The target in these notes is D-glycero-beta-D-manno-heptose 1-phosphate adenylyltransferase, a bacterial enzyme that helps supply the heptose used in lipopolysaccharide. The sequence shown may be only one domain of it. The binder is a minibinder of 75 residues.

Target sequence: MENKKIKNINDLKKIVEKLKQENKKIVTTNGVFDILHIGHIRYLKEAKKLGDILIVGINSDFSVKNIKEPQRPLNNQDDRAEAMASLEVVDFVVIFNEPNPITFLQVMKPSIHVKGGDYKIDKIIEKDTVEKNNGKIILIPEIKGYSTTKFINNILDIYRNQ

Starting binder sequence: MEERIRRLRRLVRELEEQGIFFIIPFAEGAYPLQDDDLFNQLLEAMREKADSEEEFEEFFDQLEGFVEDTYEAVQ

A model of the two together, with the target as the first chain:
């Protein structure tokens, strides 16, 4: 089934330009998003609240190969993009091949770019690109509760008893 | 604890001056750290959610670590 939220970057550029003419506030985030969990969902909900349109850039399988990852993504790029596009708060998804999101951000020119707390980041490289186009960087980390550990253990116990 | 909170506020303010902003989702709310009242509300929410001082410390340690790691990343 064709997913209307998943766009190539050139088509998305045209859509975004029209949305900006309609005074829509563009919010972006990016990542591998290999295995979605509730932390990702809460993060994306908060990101969506910051504007009108939430666009998610997904690293291609090739792009992940160019990042120092200990493991390949468990899910290929098309599955990761479809899973992301299935979320109500996500308006568009684009897959990018570059090792970082700079080209994606140069094309989207968002009002707000959001980063999470799961990144192993040496530097916030997106800052100059986003700010050049009058955007902001907002960090939305997850504070994990003690009950999250208990939830995971309960899931493991359930499956062990099968 | 009061000294750790004052230090964390200074780091958040310094990061804001560099164009870096935080929104912390916690429990049923989301807290922009750059607003002192909302920062205090986050701490109150952490205390309310915590069943013990140890659990509050675990929440605070995560917040503190993230802000400190971000500060190091932009130096």
């Amino acid at each position: 089934m064709e997913n209307k939220k998943i766009k190539n970057i050139n088509d998305l550029k045209k859509i975004v330009e029209k949305l900006k003419q309609e005074n829509k506030k563009i919010v972006t985030t990016n990542g591998v998003f290999d295995i979605l969990h509730i932390g990702h969902i809460r993060y994306l909900k908060e990101a969506k609240k910051l504007g009108d349109i939430l666009i998610v850039g997904i690293n291609s399988d090739f792009s992940v190969k160019n990042i120092k990852e200990p493991q390949r993504p468990l899910n290929n790029q098309d599955d990761r993009a479809e899973a992301m596009a299935s979320l109500e708060v996500v308006d568009f998804v684009v897959i990018f091949n570059e090792p970082n999101p700079i080209t994606f951000l140069q094309v989207m020119k968002p009002s707000i770019h959001v980063k999470g707390g799961d990144y192993k980041i040496d530097k916030i490289i997106e800052k100059d690109t986003v700010e050049k186009n009058n955007g902001k960087i907002i960090l939305i980390p997850e504070i994990k509760g003690y009950s999250t550990t208990k939830f995971i253990n309960n899931i493991l116990d359930i499956y062990r008893n099968q | 604890m009061e000294e750790r909170i004052r230090r964390l506020r200074r780091l958040v303010r310094e990061l804001e001056e560099q164009g870096i902003f935080f929104i912390i989702p916690f429990a049923e709310g989301a807290y922009p750290l750059q607003d002192d009242d909302l920062f205090n509300q986050l701490l109150e929410a952490m205390r309310e959610k915590a069943d013990s001082e140890e659990e509050f410390e675990e929440f605070f340690d995560q917040l503190e670590g993230f802000v400190e790691d971000t500060y190091e990343a932009v130096q």

Both the structures and the effect of each sequence change were computed with a structure prediction model, not measured. Every contact below is therefore a modelled one, and whether any of these proteins really binds is unknown.

In the starting design, the binder's first strand, I20 to F26, lay along the target segment from K136 to I143. The backbones of F21 and I23 formed hydrogen bonds with I137 and L139 of the target, much as neighboring strands do in a sheet. Side chains filled in around this pairing: I20 and F22 met L139, I23 met L50 and I138, and P25 met E46 and I140. The binder's third helix ran alongside, with F59 and Q62 near I143 to G145, F66 against G117 and P141, T70 against L139, and V74 against I124. From the second helix, M46 touched I143.

Each mutant below was built on the template, meaning the best design so far, and was compared with it. A mutant replaced the template only if it was predicted to be better.

### D69N

Under D69N, the interface with the target was predicted to become neither stronger nor weaker, so the template was kept. D69, on the binder's third helix, had no steady contact with the target. N69 is similar in size but uncharged, and it touched the target's Y119, while nearby A73 gained a contact with K123. One new contact from a residue at the margin of the interface probably counted for little.

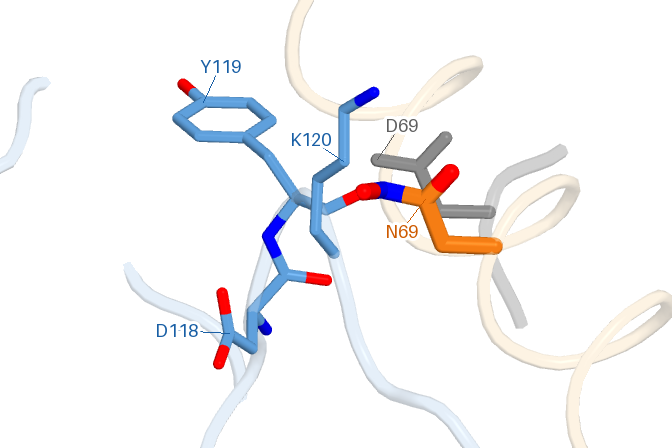
Close-up of D69N, with the old side chain in gray, the new one in orange, and target residues D118, Y119 and K120 in blue. Each close-up shows one of several predicted models, with close polar atoms joined by dashes; only those that persist from model to model count as bonds in the text.

### I20Q + F22H

What I20Q + F22H did to predicted binding was weaken it, and by a large amount; the template stayed. Both residues sit on the binder's first strand. I20 had packed against the target's K127, I137 and L139, and F22 against L139. The mutant could not be placed on the target with any confidence, so its new contacts cannot be read. Swapping two hydrophobic side chains for polar ones beside L139 is a plausible cause, but the two mutations were not separated.

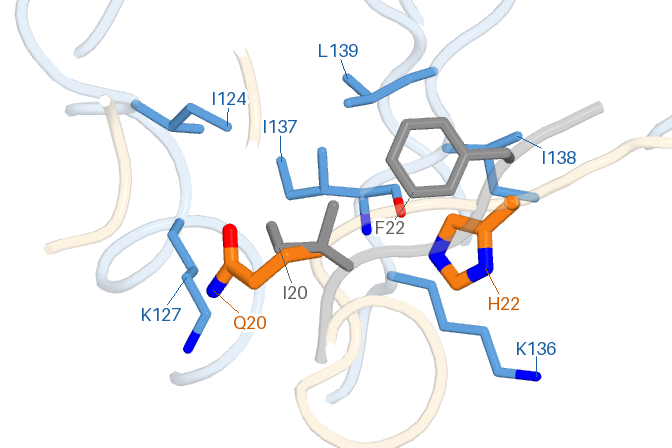
Close-up of I20Q + F22H, laid onto the earlier design's pose, with target residues I124, K127, K136, I137, I138 and L139.

### F66H + T70I

Mutant F66H + T70I; predicted target binding was preserved, and the template did not change. Both positions are on the third helix. F66 had packed against G117 and P141 of the target; H66 kept P141 and added a side-chain hydrogen bond to the backbone of E142. I70 held the L139 contact of T70 and reached Y119 as well. Elsewhere, F22 gained P141, I20 lost I137 and V74 lost I124. These gains and losses may have offset one another.

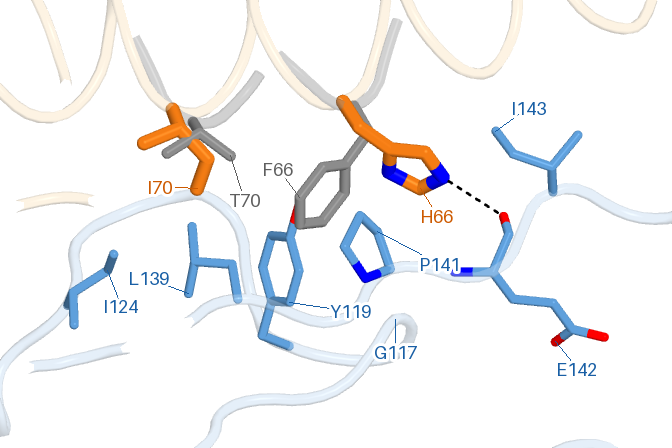
Close-up of F66H + T70I, with target residues G117, Y119, I124, L139, P141, E142 and I143.

### F21L

F21L was expected to leave binding as it was, so the template carried on. F21 lies in the first strand, where its ring packed on the target's K136 and its backbone bonded with I137 and L139. L21 gave up K136 and touched I138 instead, with both backbone partners retained. That unbroken backbone pairing may be why exchanging one hydrophobic side chain for another mattered so little.

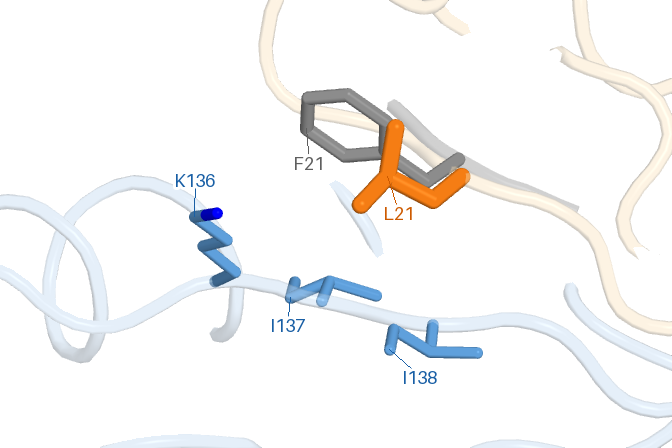
Close-up of F21L, with target residues K136, I137 and I138.

### Q18D + A73N

On the matter of Q18D + A73N, predicted binding was unaffected, and the template remained in place. Q18, at the end of the first helix, had a backbone hydrogen bond to the target's K127. D18 kept it and added a salt bridge to the same lysine, as opposite charges allow. On the third helix, A73 had only grazed the target, whereas N73 packed on D122. K49 gained a backbone hydrogen bond to K150, and V74 lost I124. The contacts alone do not explain why the added salt bridge brought no predicted gain.

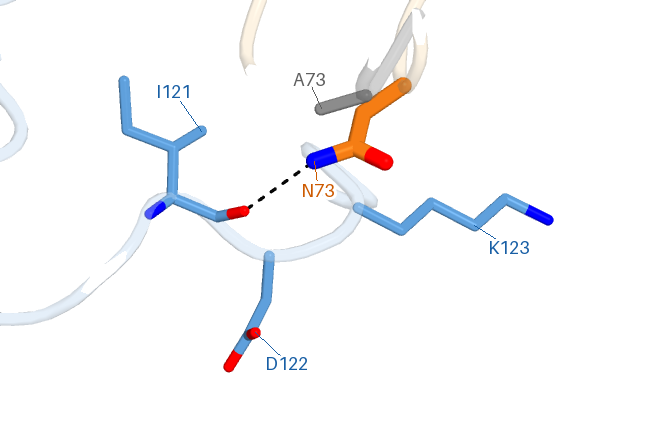
Close-up of A73N, with target residues I121, D122 and K123.

### F59H

Under F59H, the interface was predicted to become neither stronger nor weaker, and the template was retained. F59, on the third helix, had packed on I143 and G145 of the target. H59, a smaller and more polar ring, kept I143 but let go of G145. The surviving contact with I143 may have been enough to hold this part of the interface.

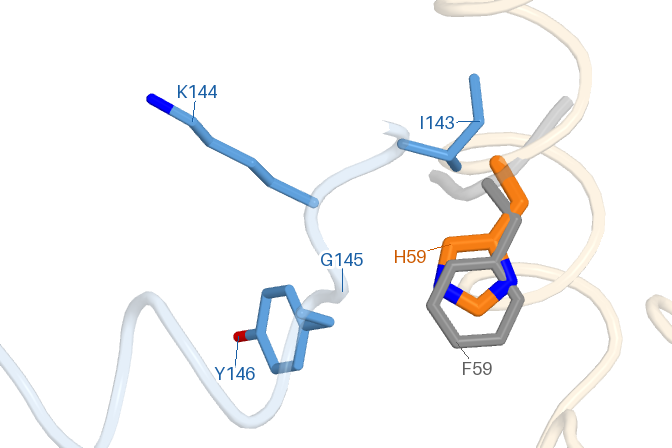
Close-up of F59H, with target residues I143, K144, G145 and Y146.

### F66Y

What F66Y did to predicted binding was leave it as it was; the template stood. Tyrosine keeps the aromatic ring of phenylalanine and adds a hydroxyl group. Y66 lost G117 but packed on Y119, P141, E142 and I143 of the target, and its side chain formed a hydrogen bond to the backbone of E142. On paper this is a richer set of contacts, yet no improvement was predicted, and the contacts do not say why.

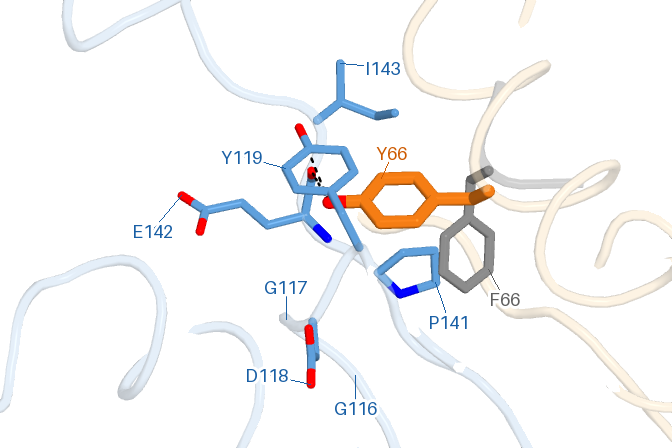
Close-up of F66Y, with target residues G116, G117, D118, Y119, P141, E142 and I143.

### I23V

Mutant I23V; predicted target binding was preserved, with no change of template. I23, in the middle of the first strand, had packed on L50 and I138 of the target and paired through its backbone with L139. Valine, slightly smaller, lost L50 but kept I138 and the backbone bond. D51 of the binder also gained a salt bridge with K150. The loss of a single carbon was probably too small a change to disturb the strand.

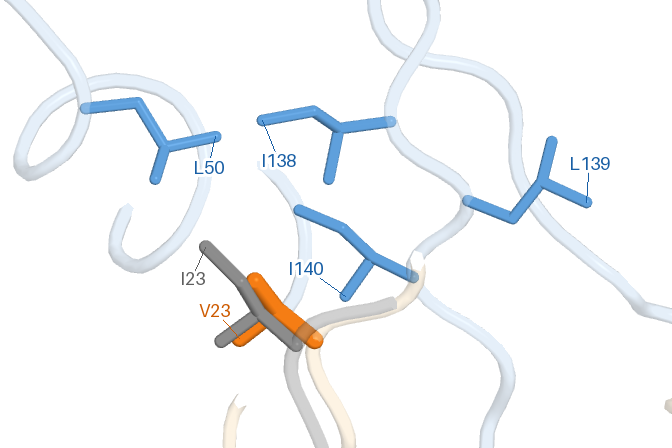
Close-up of I23V, with target residues L50, I138, L139 and I140.

### M46R

M46R was expected to weaken binding, by a plain margin, and the template was left unchanged. M46, on the second helix, had packed on the target's I143. R46 made only slight contact there, and F26 of the binder lost I143 too, although F66 picked up I121. A likely reason is that a charged arginine is a poor replacement for a hydrophobic side chain facing an isoleucine.

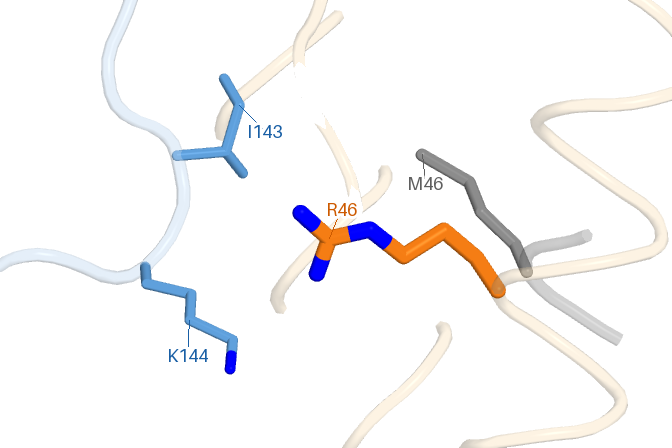
Close-up of M46R, with target residues I143 and K144.

### F66E

On the matter of F66E, predicted binding was unaffected, so the template continued. Here an aromatic residue on the third helix gave way to an acid, yet E66 still packed on G117 and P141 of the target. F22 gained P141, while I20 lost its contact with I137 and F21 lost its backbone bond to that residue. Like the histidine and tyrosine mutants before it, this one suggests that position 66 does not depend strongly on an aromatic ring.

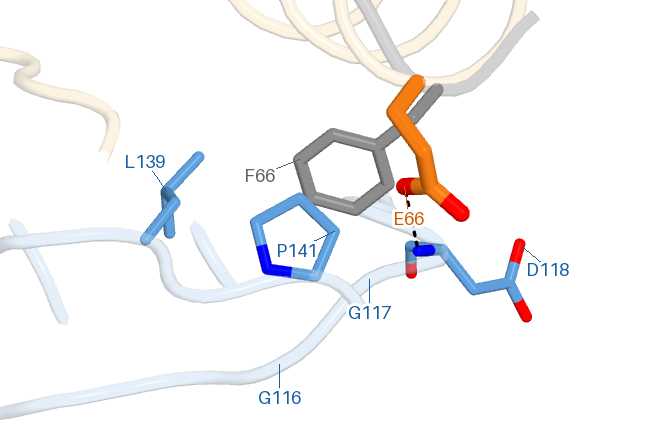
Close-up of F66E, with target residues G116, G117, D118, L139 and P141.

### Q62F

Under Q62F, the interface was predicted to become neither stronger nor weaker, and the template held. Q62, on the third helix, had packed on I143 and K144 of the target, with a side-chain hydrogen bond to the backbone of K144. F62 cannot make that bond, but it packed on P141, E142, I143 and K144. F21 gained I138 and F66 gained I121, while M46 lost I143. Broader hydrophobic packing may have made up for the missing hydrogen bond.

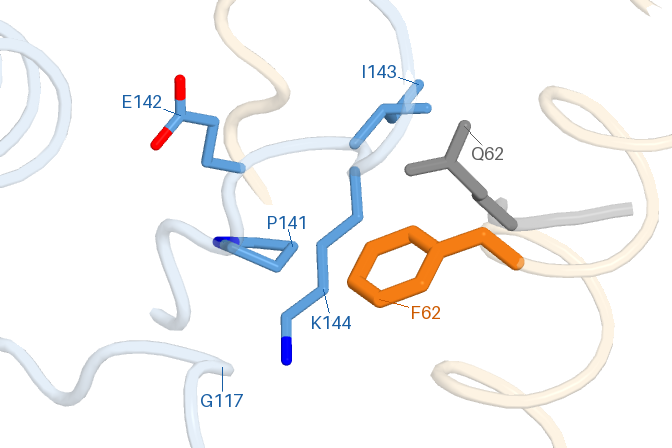
Close-up of Q62F, with target residues G117, P141, E142, I143 and K144.

### F59I + L63K

What F59I + L63K did to predicted binding was weaken it severely, and the template was not replaced. Both residues are on the third helix. F59 had packed on I143 and G145 of the target, and L63 had lightly touched I143; neither I59 nor K63 kept a steady contact. I24, F26 and M46 also lost I143, although P25 gained P141 and I143, and F21 gained I138. Putting a charged lysine near this hydrophobic contact may have contributed, but the pair was tested together, so neither mutation can be blamed alone.

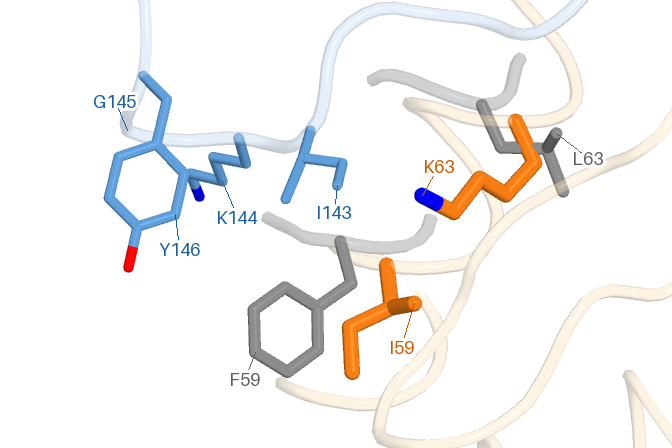
Close-up of F59I + L63K, with target residues I143, K144, G145 and Y146.

### G19N + F21S

Mutant G19N + F21S; predicted target binding was enhanced, by a plain margin, and this mutant became the new template. G19, in the loop before the first strand, had barely met E131 and I137 of the target. N19 packed on K136, formed a side-chain hydrogen bond to the backbone of G135, and paired through its backbone with I137. S21 replaced the ring on K136 with a hydrogen bond to that lysine and kept its backbone bonds to I137 and L139. E16 gained a salt bridge with K136, and D51 one with K150; I20 lost I137. Polar side chains plausibly suit the charged K136, but the credit cannot be divided between the two mutations.

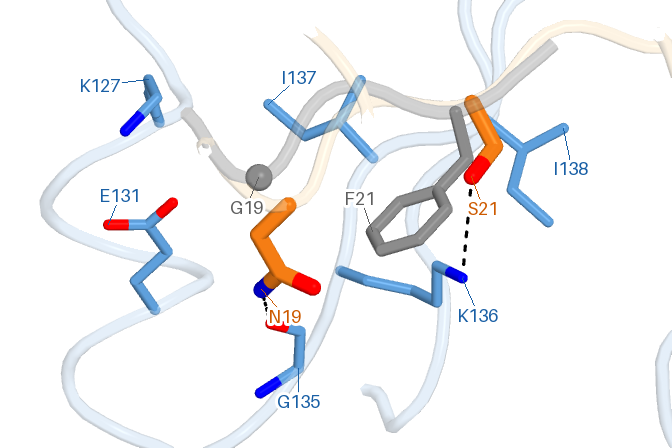
Close-up of G19N + F21S, with target residues K127, E131, G135, K136, I137 and I138.

### P25R

P25R was expected to improve binding, again by a plain margin, and it was carried forward into the template alongside N19 and S21. P25, near the end of the first strand, had packed only on the target's I140 in this template. R25 reached R42, Y43, E46, I140 and E142, formed a salt bridge with E142, and paired through its backbone with P141 and I143. Some contacts disappeared: E16 and S21 lost their bonds to K136, and Q18 lost its backbone bond to K127. The best inference is that a long, positively charged side chain suits a spot beside the acidic E142.

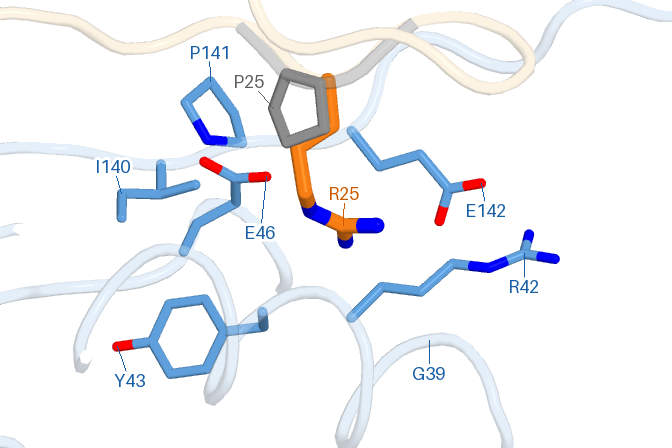
Close-up of P25R, with target residues G39, R42, Y43, E46, I140, P141 and E142.

### A27G + F66S

On the matter of A27G + F66S, predicted binding was unaffected, and the template stayed put. A27, in the loop after the first strand, had no steady target contact, and G27 only brushed R42 and I143. F66 had packed on G117, L139 and P141 in this template; the much smaller S66 kept only P141. Q18 regained its backbone bond to K127, and D51 its salt bridge with K150. Those returning contacts may have balanced the lost packing.

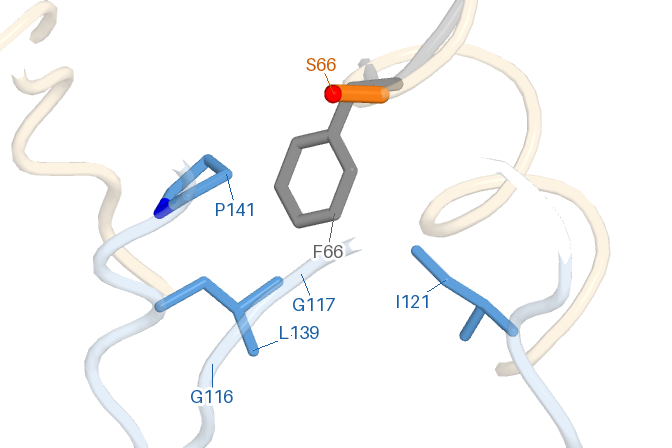
Close-up of F66S, with target residues G116, G117, I121, L139 and P141.

### I20V

Under I20V, the interface was predicted to become neither stronger nor weaker, and the template was unchanged. V20 packed on the target's K127 and L139, just as I20 had. Q18 formed a backbone hydrogen bond to K127, and N19 a hydrogen bond to E131. Valine is still hydrophobic and only slightly smaller, which probably explains why so little was disturbed.

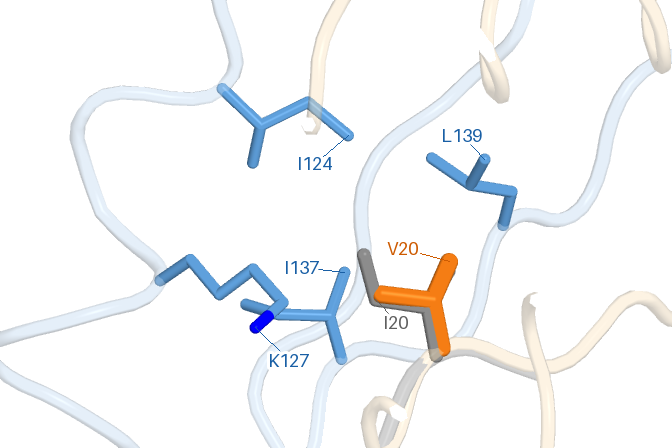
Close-up of I20V, with target residues I124, K127, I137 and L139.

### V74I

What V74I did to predicted binding was leave it as it was, and the template persisted. V74 sits near the end of the third helix, where it packed on the target's I124; I74 did the same. Q18 gained its backbone bond to K127. The slightly larger hydrophobic side chain found no additional partner, which fits the flat result.

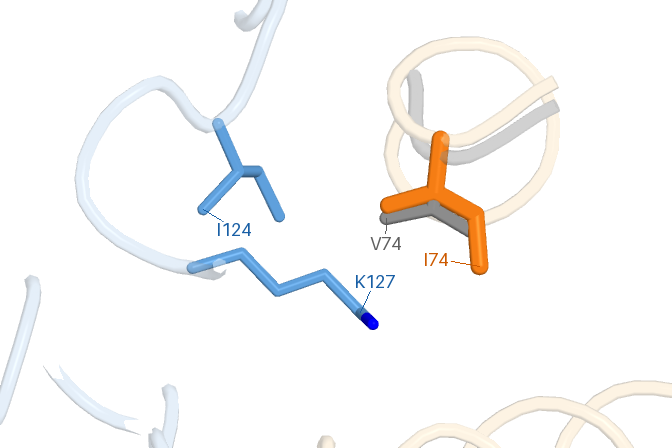
Close-up of V74I, with target residues I124 and K127.

### E58L

Mutant E58L; predicted target binding was preserved, and the template was kept once more. E58, on the third helix, had barely met the target's S147. L58 packed on Y146 instead, while F26 of the binder lost G145. The new hydrophobic contact may simply have been cancelled by the lost one.

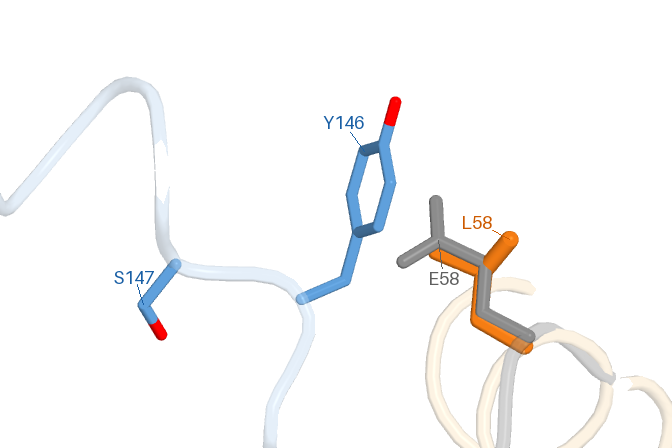
Close-up of E58L, with target residues Y146 and S147.

### F59A

F59A was expected to leave binding as it was, so the template did not move. F59 had packed on K144 and G145 of the target; the small A59 only grazed I143. F26 lost G145, and E55 gained Y146. Losing the large ring was evidently tolerable in this template. That makes the loss of F59 alone a less likely cause of the severe drop in F59I + L63K, although that pair was tested in an earlier template.

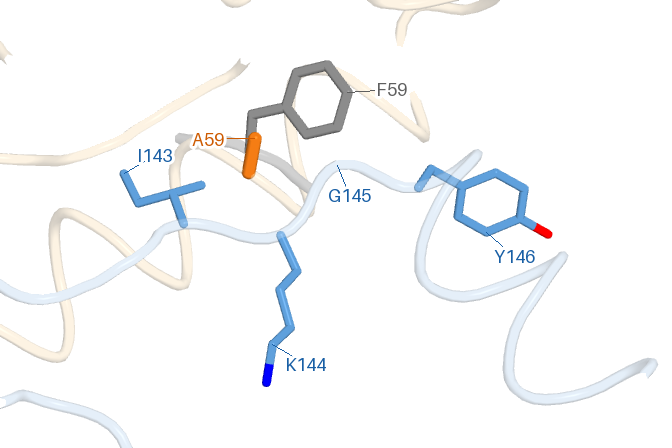
Close-up of F59A, with target residues I143, K144, G145 and Y146.

### The final design

The best design overall was the template carrying G19N, F21S and P25R. It was predicted to bind far better than the starting design, and its modelled interface was a confident one.

Final binder sequence: MEERIRRLRRLVRELEEQNISFIIRFAEGAYPLQDDDLFNQLLEAMREKADSEEEFEEFFDQLEGFVEDTYEAVQ

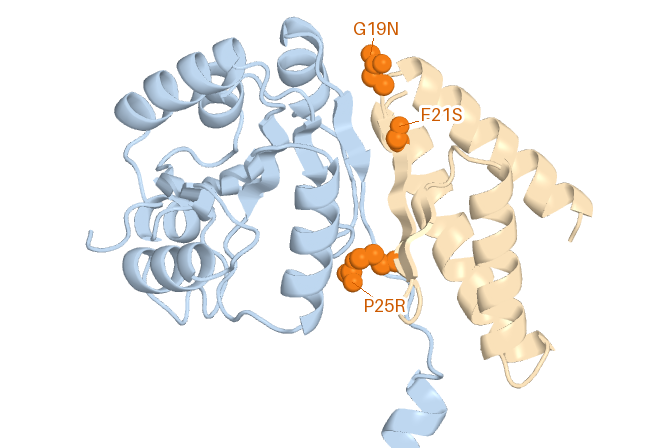
The whole final complex, with the target in pale blue, the binder in pale orange, and the side chains that differ from the start as orange spheres.

### What this target wants from a binder

The predictions favor a binder strand laid along K136 to I143 of the target. In the final model, the backbones of N19, S21, I23 and R25 all pair with that segment, and the side chains then have to suit what lies beside each of them.

Positions 20 and 22 face L139 and appear to call for hydrophobic side chains. Valine served as well as isoleucine at 20, whereas polar residues at both positions together were predicted to be very harmful; which of the two matters more is unresolved. Position 23 also accepted either isoleucine or valine against I138.

Near K136, the predictions favor asparagine at 19 with serine at 21, though only as a pair. Leucine at 21 made no difference. The serine's hydrogen bond to K136 was absent from the final model, so it should not be taken as the settled reason for the gain.

Position 25 gives the clearest single lesson: arginine, long and positively charged, is favored beside E142 and E46.

Around I143, a hydrophobic residue at 46 is favored, and arginine there is best avoided. Lysine at 63 combined with isoleucine at 59 is also best avoided, with the blame shared until the two are tested apart. Position 59 itself tolerated histidine and alanine.

The rest of the third helix looks forgiving. Position 66 accepted tyrosine and glutamate alone, and histidine and serine alongside a second mutation; position 62 accepted phenylalanine, and 74 isoleucine. A broader lesson follows: extra contacts, even a salt bridge such as the one from D18 to K127, did not reliably bring a predicted gain. What the predictions rewarded was chemistry matched to the target along the pairing strand.